# Sequence edits in a minibinder against a bacterial NUDIX domain protein

The binder covered a surface of a bacterial NUDIX domain-containing protein made up of several strands, a neighboring helix and the loop leading into that helix. The 69-residue minibinder laid its single strand between target strands, pairing backbones on both sides, while its two helices rested on the adjoining surface.

Target sequence: MILEKQSVVLVHRPKYDDWSFPKGKLDGSESFRDAALREVEEETGLTCRLGRWLSDVQYVDAGGRQKVVRYWLMEVVGGDVAAHEPNAEIDAVEWVPIEGAAERLTHDLDRKLLAMVK

Starting binder sequence: QTRLERYVDNIRNLIDEAEAIIRRGPDSPEAQQDLRDILNDIADLIEYARRGIPPSDLEAKAIVRRRKQ

Computed backbone of the complex, before any changes:
């Protein structure tokens, strides 16, 4: 049996001119799990099954605030990125082969986490 | 809603999820793994609350994968 290669979805934000994984803040009393699923659907149009918690990582944003980001692995169960309409927050959504995704990603932290799922 | 109230609400929701798994029968390897994951989430939320991290500084990112066709 030959294992098929995999792709990941990346989103482009025009405000920062960056390519990254879908991301969002927790709203209200949302768990990390619920926030991850909601943000993926909002930003890509994809419906996903939640997979493995990968890591919590910390970074300092432009305002000097320390942020904690929880990375999840997910598998697509529905939706289509072609149906996503460009908007002010996300203007492109693309499936990228996992082998080439590190070159497409703008941020080192995302590349580090991608290596965990290769 | 205050920072601590948001953390408590998040933990309560996770406890509710764990209780639902227990009621359905917790014995399968999948149910046991879900319970462990929920407990790890709760422990992390407690740690972030003790460190004083505002809930609005918590973010989720998703590596969404599919098999190449």
């Amino acid at each position: 049996m030959i294992l098929e290669k995999q792709s990941v979805v990346l989103v482009h934000r025009p405000k920062y001119d960056d390519w990254s994984f879908p991301k969002g803040k927790l709203d209200g009393s949302e768990s990390f799990r619920d926030a991850a699923l909601r943000e993926v659907e909002e930003e890509t149009g994809l419906t996903c099954r939640l997979g493995r918690w990968l890591s919590d990582v910390q970074y300092v944003d432009a305002g000097g605030r320390q942020k904690v980001v929880r990375y999840w692995l997910m598998e697509v169960v529905g939706g289509d990125v072609a149906a996503h309409e460009p908007n002010a927050e996300i203007d492109a959504v693309e499936w990228v082969p996992i082998e080439g995704a590190a070159e497409r990603l703008t941020h080192d932290l995302d590349r580090k986490l991608l290596a965990m799922v290769k | 809603q205050t920072r601590l109230e948001r953390y408590v609400d998040n933990i309560r929701n996770l406890i509710d999820e764990a209780e639902a798994i227990i009621r359905r029968g917790p014995d399968s390897p999948e149910a046991q793994q879900d319970l462990r994951d929920i407990l790890n989430d709760i422990a992390d939320l407690i740690e972030y609350a003790r460190r004083g991290i505002p809930p609005s500084d918590l973010e989720a990112k998703a590596i969404v994968r599919r098999r190449k066709q």

All structures and effects were computed by a prediction model, and nothing was measured in the lab. Each step was made from the best design so far and compared with it.

## Step 1: D41E and R67P

D41E in the binder's second helix and R67P in its tail were computed to be favorable, and both were kept. Asp41 had formed a salt bridge with target Arg70. The longer Glu41 retained it, reached target Arg33 for another, and lay against target Phe32 while hydrogen bonding to its backbone. Position 67 only grazed the target as either residue, making glutamate's reach the likelier explanation, although the edits were not separated.

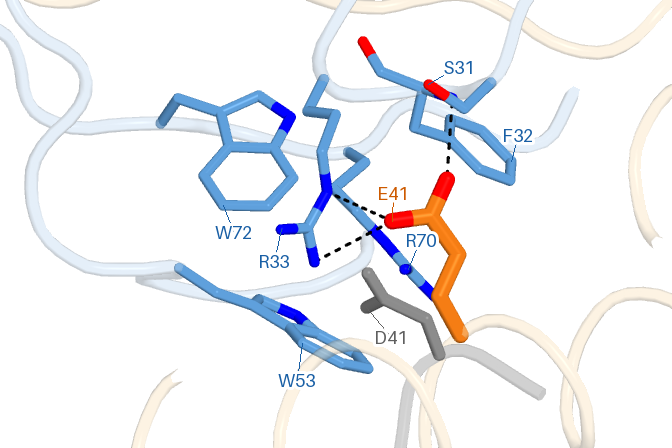
D41E near target Phe32, Arg33 and Arg70, with the old side chain in gray, the new one in orange and target residues in blue. In every panel, a dashed line is a polar contact in that particular model; the description keeps to bonds found in a majority of the models.

## Step 2: L58H and E59K

With L58H and E59K at the start of the binder strand, predicted affinity fell sharply, and the pair was discarded. Leu58 had nestled against target Leu26 and Phe32, and Glu59 had paired its backbone with target Val68 and Arg70. The variant could not be placed reliably, so its contacts are unknown. A polar histidine may suit that hydrophobic patch poorly, though the charge reversal could also have contributed.

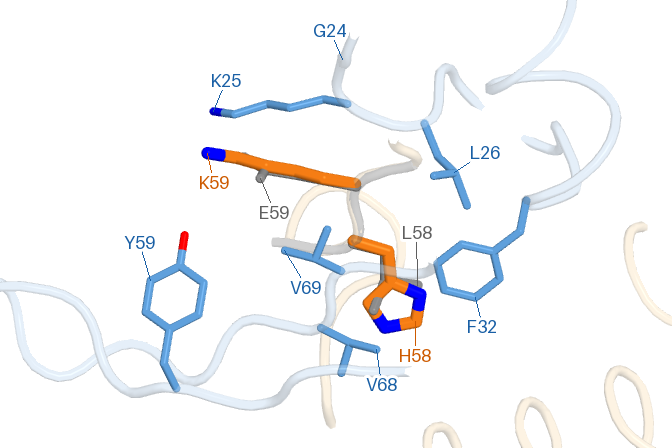
L58H and E59K with target Lys25, Leu26, Phe32 and Val68.

## Step 3: Y48L and R51S

The variant carrying Y48L and R51S in the second helix ranked lower and was dropped. Tyr48 had covered target Phe32 and Val68 and hydrogen bonded to target Asp56, whereas Leu48 kept only the Phe32 contact. Arg51 had hydrogen bonded to target Gln58, but the short Ser51 found no stable partner. The salt bridge from binder Asp57 to target Arg65 also disappeared. Either substitution could account for the decline.

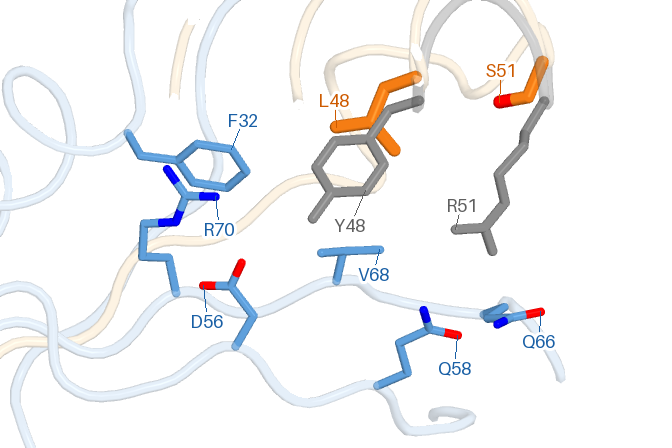
Y48L and R51S beside target Phe32, Asp56, Gln58 and Val68.

## Step 4: N10K

N10K, in the first helix, was predicted to strengthen binding greatly and was carried forward. Asn10 had touched target Ser29 and hydrogen bonded to the backbone of target Glu30. Lys10 preserved both contacts, lay against target Leu26 and bonded to the backbone of target Gly28, which binder Arg6 released. Binder Asn13 also gained a hydrogen bond to target Asp34. Lysine probably suits this loop because its hydrocarbon stem can meet leucine while its amine reaches backbone carbonyls.

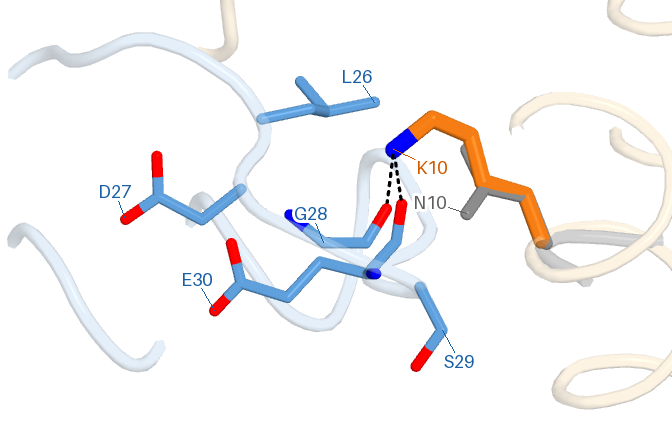
N10K at the target loop from Leu26 to Glu30.

## Step 5: E59R and K68R

Predicted affinity was essentially unchanged by E59R in the strand and K68R in the tail, and neither was adopted. Arg59 maintained the backbone pairing of Glu59 but brought a positive charge near target Lys67. Where Lys68 had touched only target Gln6, Arg68 added contacts including a salt bridge with target Glu99. The effects may have canceled, or both may have been small. Tolerance of arginine here suggests that L58H was the more damaging edit in step 2.

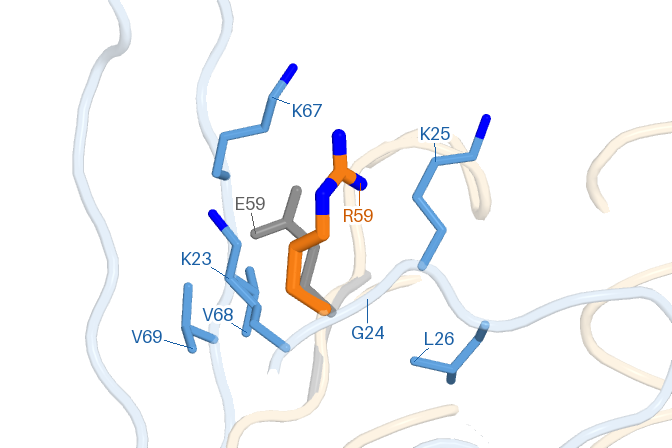
E59R among target Lys23, Lys25, Lys67 and Val69.

## Step 6: E17Q

The first-helix edit E17Q was predicted to boost binding and was retained. Glu17 had sat close to target Asp34, putting two negative charges together, whereas Gln17 hydrogen bonded to that aspartate. Replacing an acid with an amide of similar size apparently turned a repulsion into an attraction.

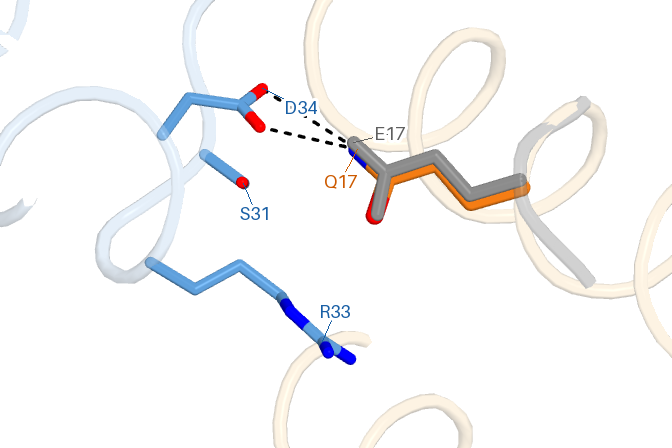
E17Q next to target Ser31, Arg33 and Asp34.

## Step 7: A62T and V64R

Together, the strand edits A62T and V64R were computed to be highly unfavorable and were rejected. Ala62 had touched target Met74, and Thr62 also met target Ala36. Val64 had occupied a hydrophobic site formed by target Val9, Val40, Cys48 and Met74. Arg64 lost the Met74 contact, although it reached target Pro22 and hydrogen bonded to target Thr44. Placing a charge among nonpolar side chains was probably costly, and the branched threonine may have added crowding.

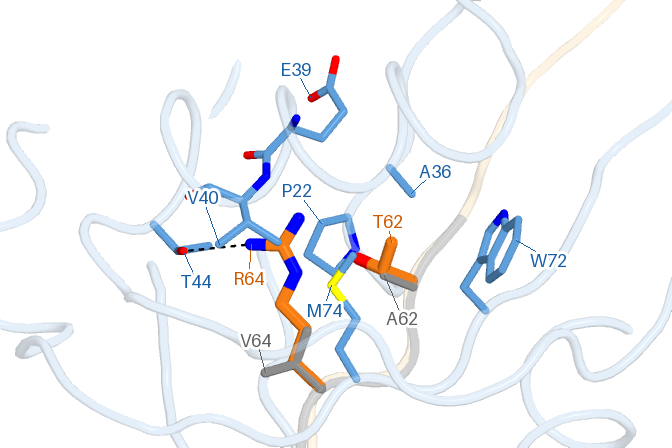
A62T and V64R with target Pro22, Ala36, Val40, Thr44 and Met74.

## Step 8: R66K

R66K, at the end of the strand, ranked about level with the best design so far, so arginine stayed. Both residues leaned on target Trp95 and paired backbones with target Ser7. Either long, basic side chain appeared able to fill this role.

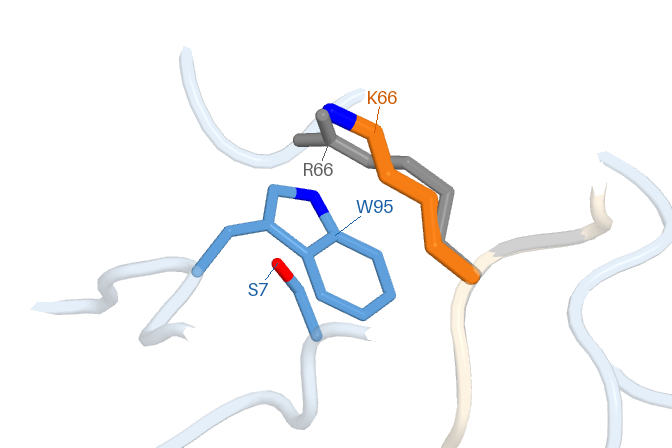
R66K beside target Ser7 and Trp95.

## Step 9: K68S

The tail edit K68S was computed to be neutral and was not kept. Lys68 had rested against target Glu4 and Gln6, while Ser68 formed hydrogen bonds with target Lys5, Gln6 and Ser7. The added bonds brought no evident benefit, perhaps because water competes well for polar groups at the edge of an interface.

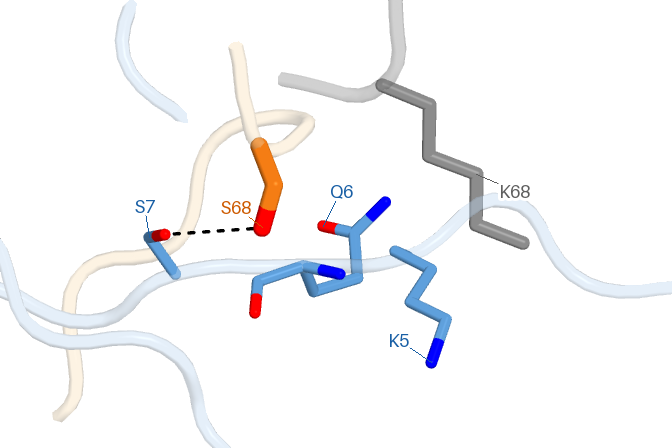
K68S near target Lys5, Gln6 and Ser7, with the old binder superposed on the new pose.

## Step 10: E41Q and R66Y

Combining E41Q in the second helix with R66Y in the strand was predicted to weaken binding, and the pair was set aside. Gln41 kept the hydrogen bond to the backbone of target Phe32 but lost glutamate's packing against that residue and its salt bridge with target Arg70. Tyr66 maintained arginine's contacts and added target Met1, Leu3 and Val76. Elsewhere, binder Leu45 and Ile63 lost hydrophobic contacts. The losses seem to have outweighed the gains, but neither edit can be blamed alone.

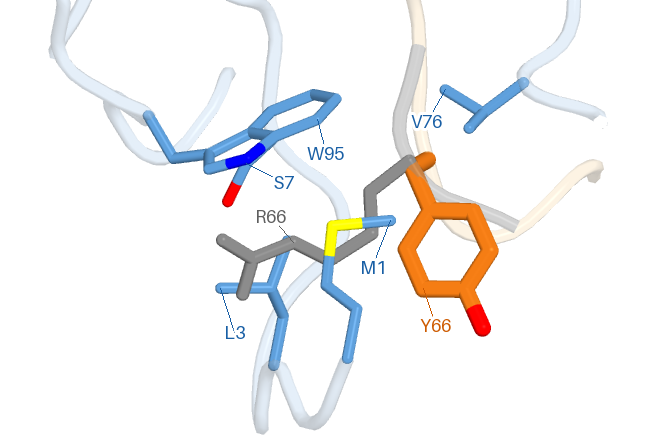
R66Y with target Met1, Leu3, Val76 and Trp95.

## Step 11: D44S and R65I

Predicted affinity rose with D44S in the second helix and R65I in the strand, and both were carried forward. Asp44 had formed a salt bridge with target Arg70 while lying near the like charge of target Asp56. Neutral Ser44 held Arg70 through a hydrogen bond instead. Binder Ile65 gave up arginine's hydrogen bond to target Gln6 and salt bridge with target Glu75, but kept the backbone pairing and still lay against target Leu73 and Glu75. Relief of repulsion, isoleucine's preference for strands, or both could explain the gain.

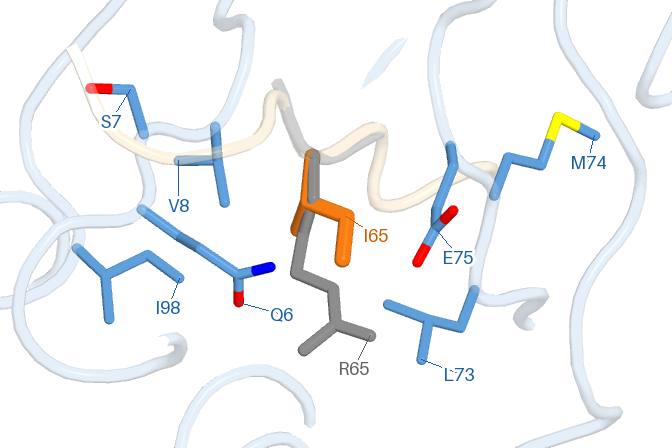
R65I near target Gln6, Leu73, Met74 and Glu75.

## Step 12: A62Y

The mid-strand edit A62Y ranked far lower and was discarded. Ala62 had paired backbones with target Pro22 and touched target Met74. Tyr62 additionally pressed against Ala36, Glu39 and Val40 of the target helix, while binder Ala60 lost contact with target Ala35 and Ala36. The ring probably wedged the strand away from that helix, giving a poorer fit despite its new contacts.

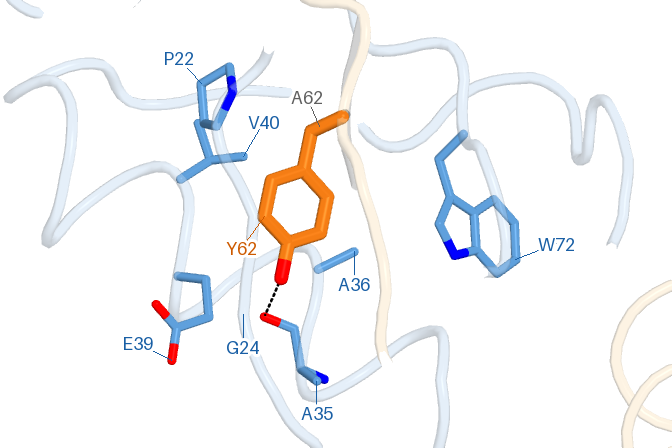
A62Y among target Pro22, Ala35, Ala36, Glu39 and Val40.

## Step 13: D37I and K61D

D37I in the second helix and K61D in the strand were predicted to diminish binding, and neither was kept. Asp37 had scarcely reached the target, whereas Ile37 met target Trp72. Lys61 had formed a salt bridge with target Asp110 and touched target Phe21. Asp61 lost both interactions and set its negative charge near Asp110. That reversal is the more plausible cause, though it was not tested alone.

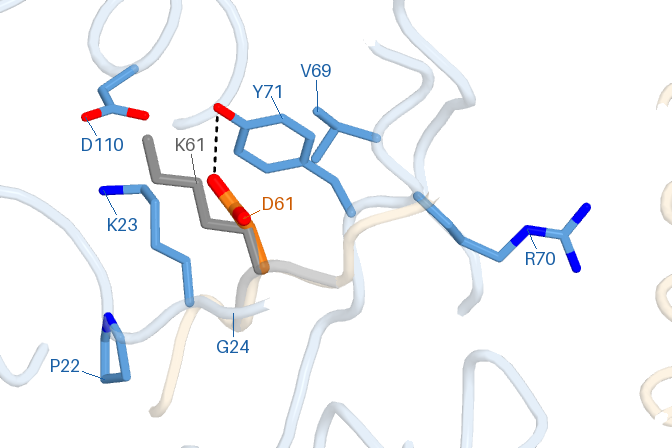
K61D with target Lys23, Val69, Tyr71 and Asp110.

## Step 14: I65F

I65F in the strand left predicted affinity about the same, and isoleucine remained. Ile65 had contacted target Leu73 and Glu75. Phe65 kept Leu73 and reached target Gln6, Val8 and Val117, but lost the backbone bond to target Val76. Binder Ile63 meanwhile parted from target Leu54 and Leu113, so the larger ring seems to have traded one set of contacts for another.

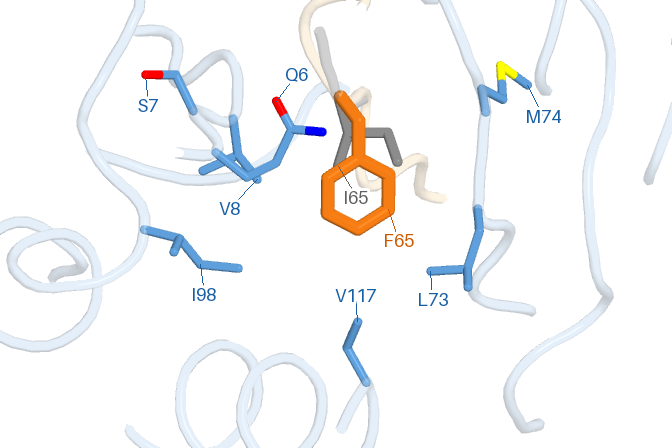
I65F beside target Gln6, Val8, Leu73 and Val117.

## Step 15: K68S

K68S, now in a design carrying D44S and R65I, was again computed to be neutral and was left out. Lys68 had simply touched target Lys5, while Ser68 added hydrogen bonds to target Lys5, Gln6 and Ser7. As in step 9, polar contacts in the tail appeared to matter little.

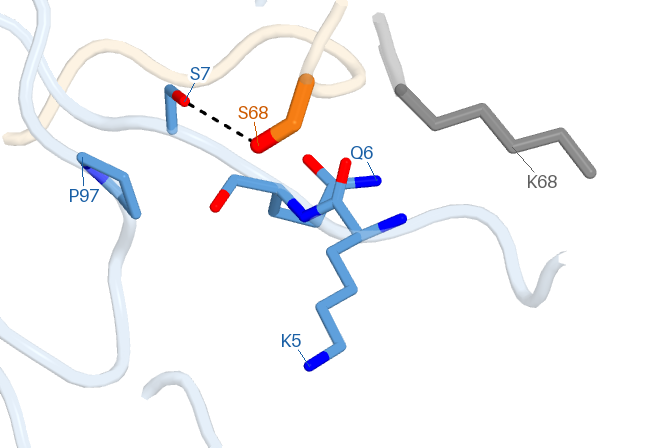
K68S with target Lys5, Gln6, Ser7 and Pro97.

## Step 16: R51T

R51T, in the second helix, was predicted to weaken binding severely and was rejected. Arg51 had hydrogen bonded to target Gln58, and the variant yielded no dependable binding geometry. Threonine is probably too short to make that bond, as serine appeared to be in step 3. The contacts do not explain why the decline was so much larger here.

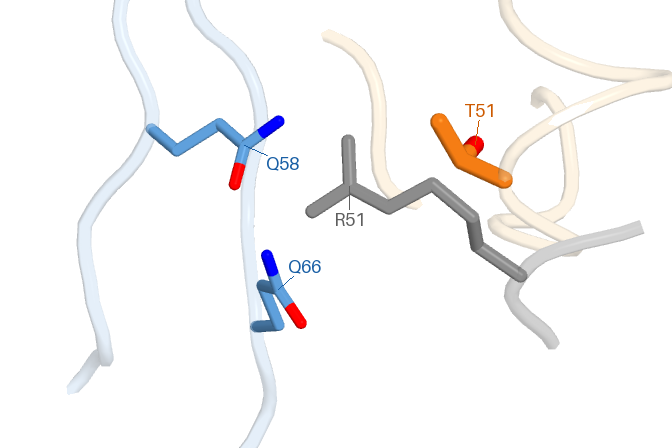
R51T near target Gln58 and Gln66.

## The design with N10K, E17Q, D41E, D44S, R65I and R67P

The best design overall came from step 11. It ranked far higher than the starting binder, and its interface was predicted with confidence.

Final binder sequence: QTRLERYVDKIRNLIDQAEAIIRRGPDSPEAQQDLRDILNEIASLIEYARRGIPPSDLEAKAIVIRPKQ

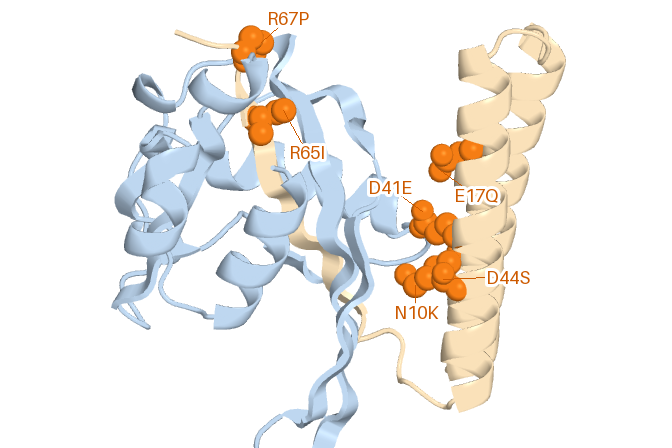
The final complex, with the target in pale blue, the binder in pale orange and side chains that differ from the start as orange spheres.

## What the predictions favor on this target

The modelled interface rested on binder strand residues 58 to 66, whose backbone paired with the target on both sides. The predictions favored hydrophobic side chains at Leu58 and Val64, a small one at Ala62, and a positive Lys61 facing target Asp110. Binder Ala60 and Ile63 also made hydrophobic contacts but were never varied. Position 65 accepted isoleucine or phenylalanine, position 66 accepted arginine or lysine, and position 68 was permissive.

On the binder helices, single edits supported Lys10 against the target loop, neutral Gln17 beside target Asp34, and the long Arg51 reaching target Gln58. Paired edits gave less direct support to Glu41 and Tyr48 around target Phe32, and to Ser44 at target Arg70.

The predictions argued against bulk at binder position 62, a short side chain at 51 and, judging from paired edits, polar or charged residues at 58 and 64. They also disfavored a binder acid beside target Asp34, and probably beside target Asp56 and Asp110.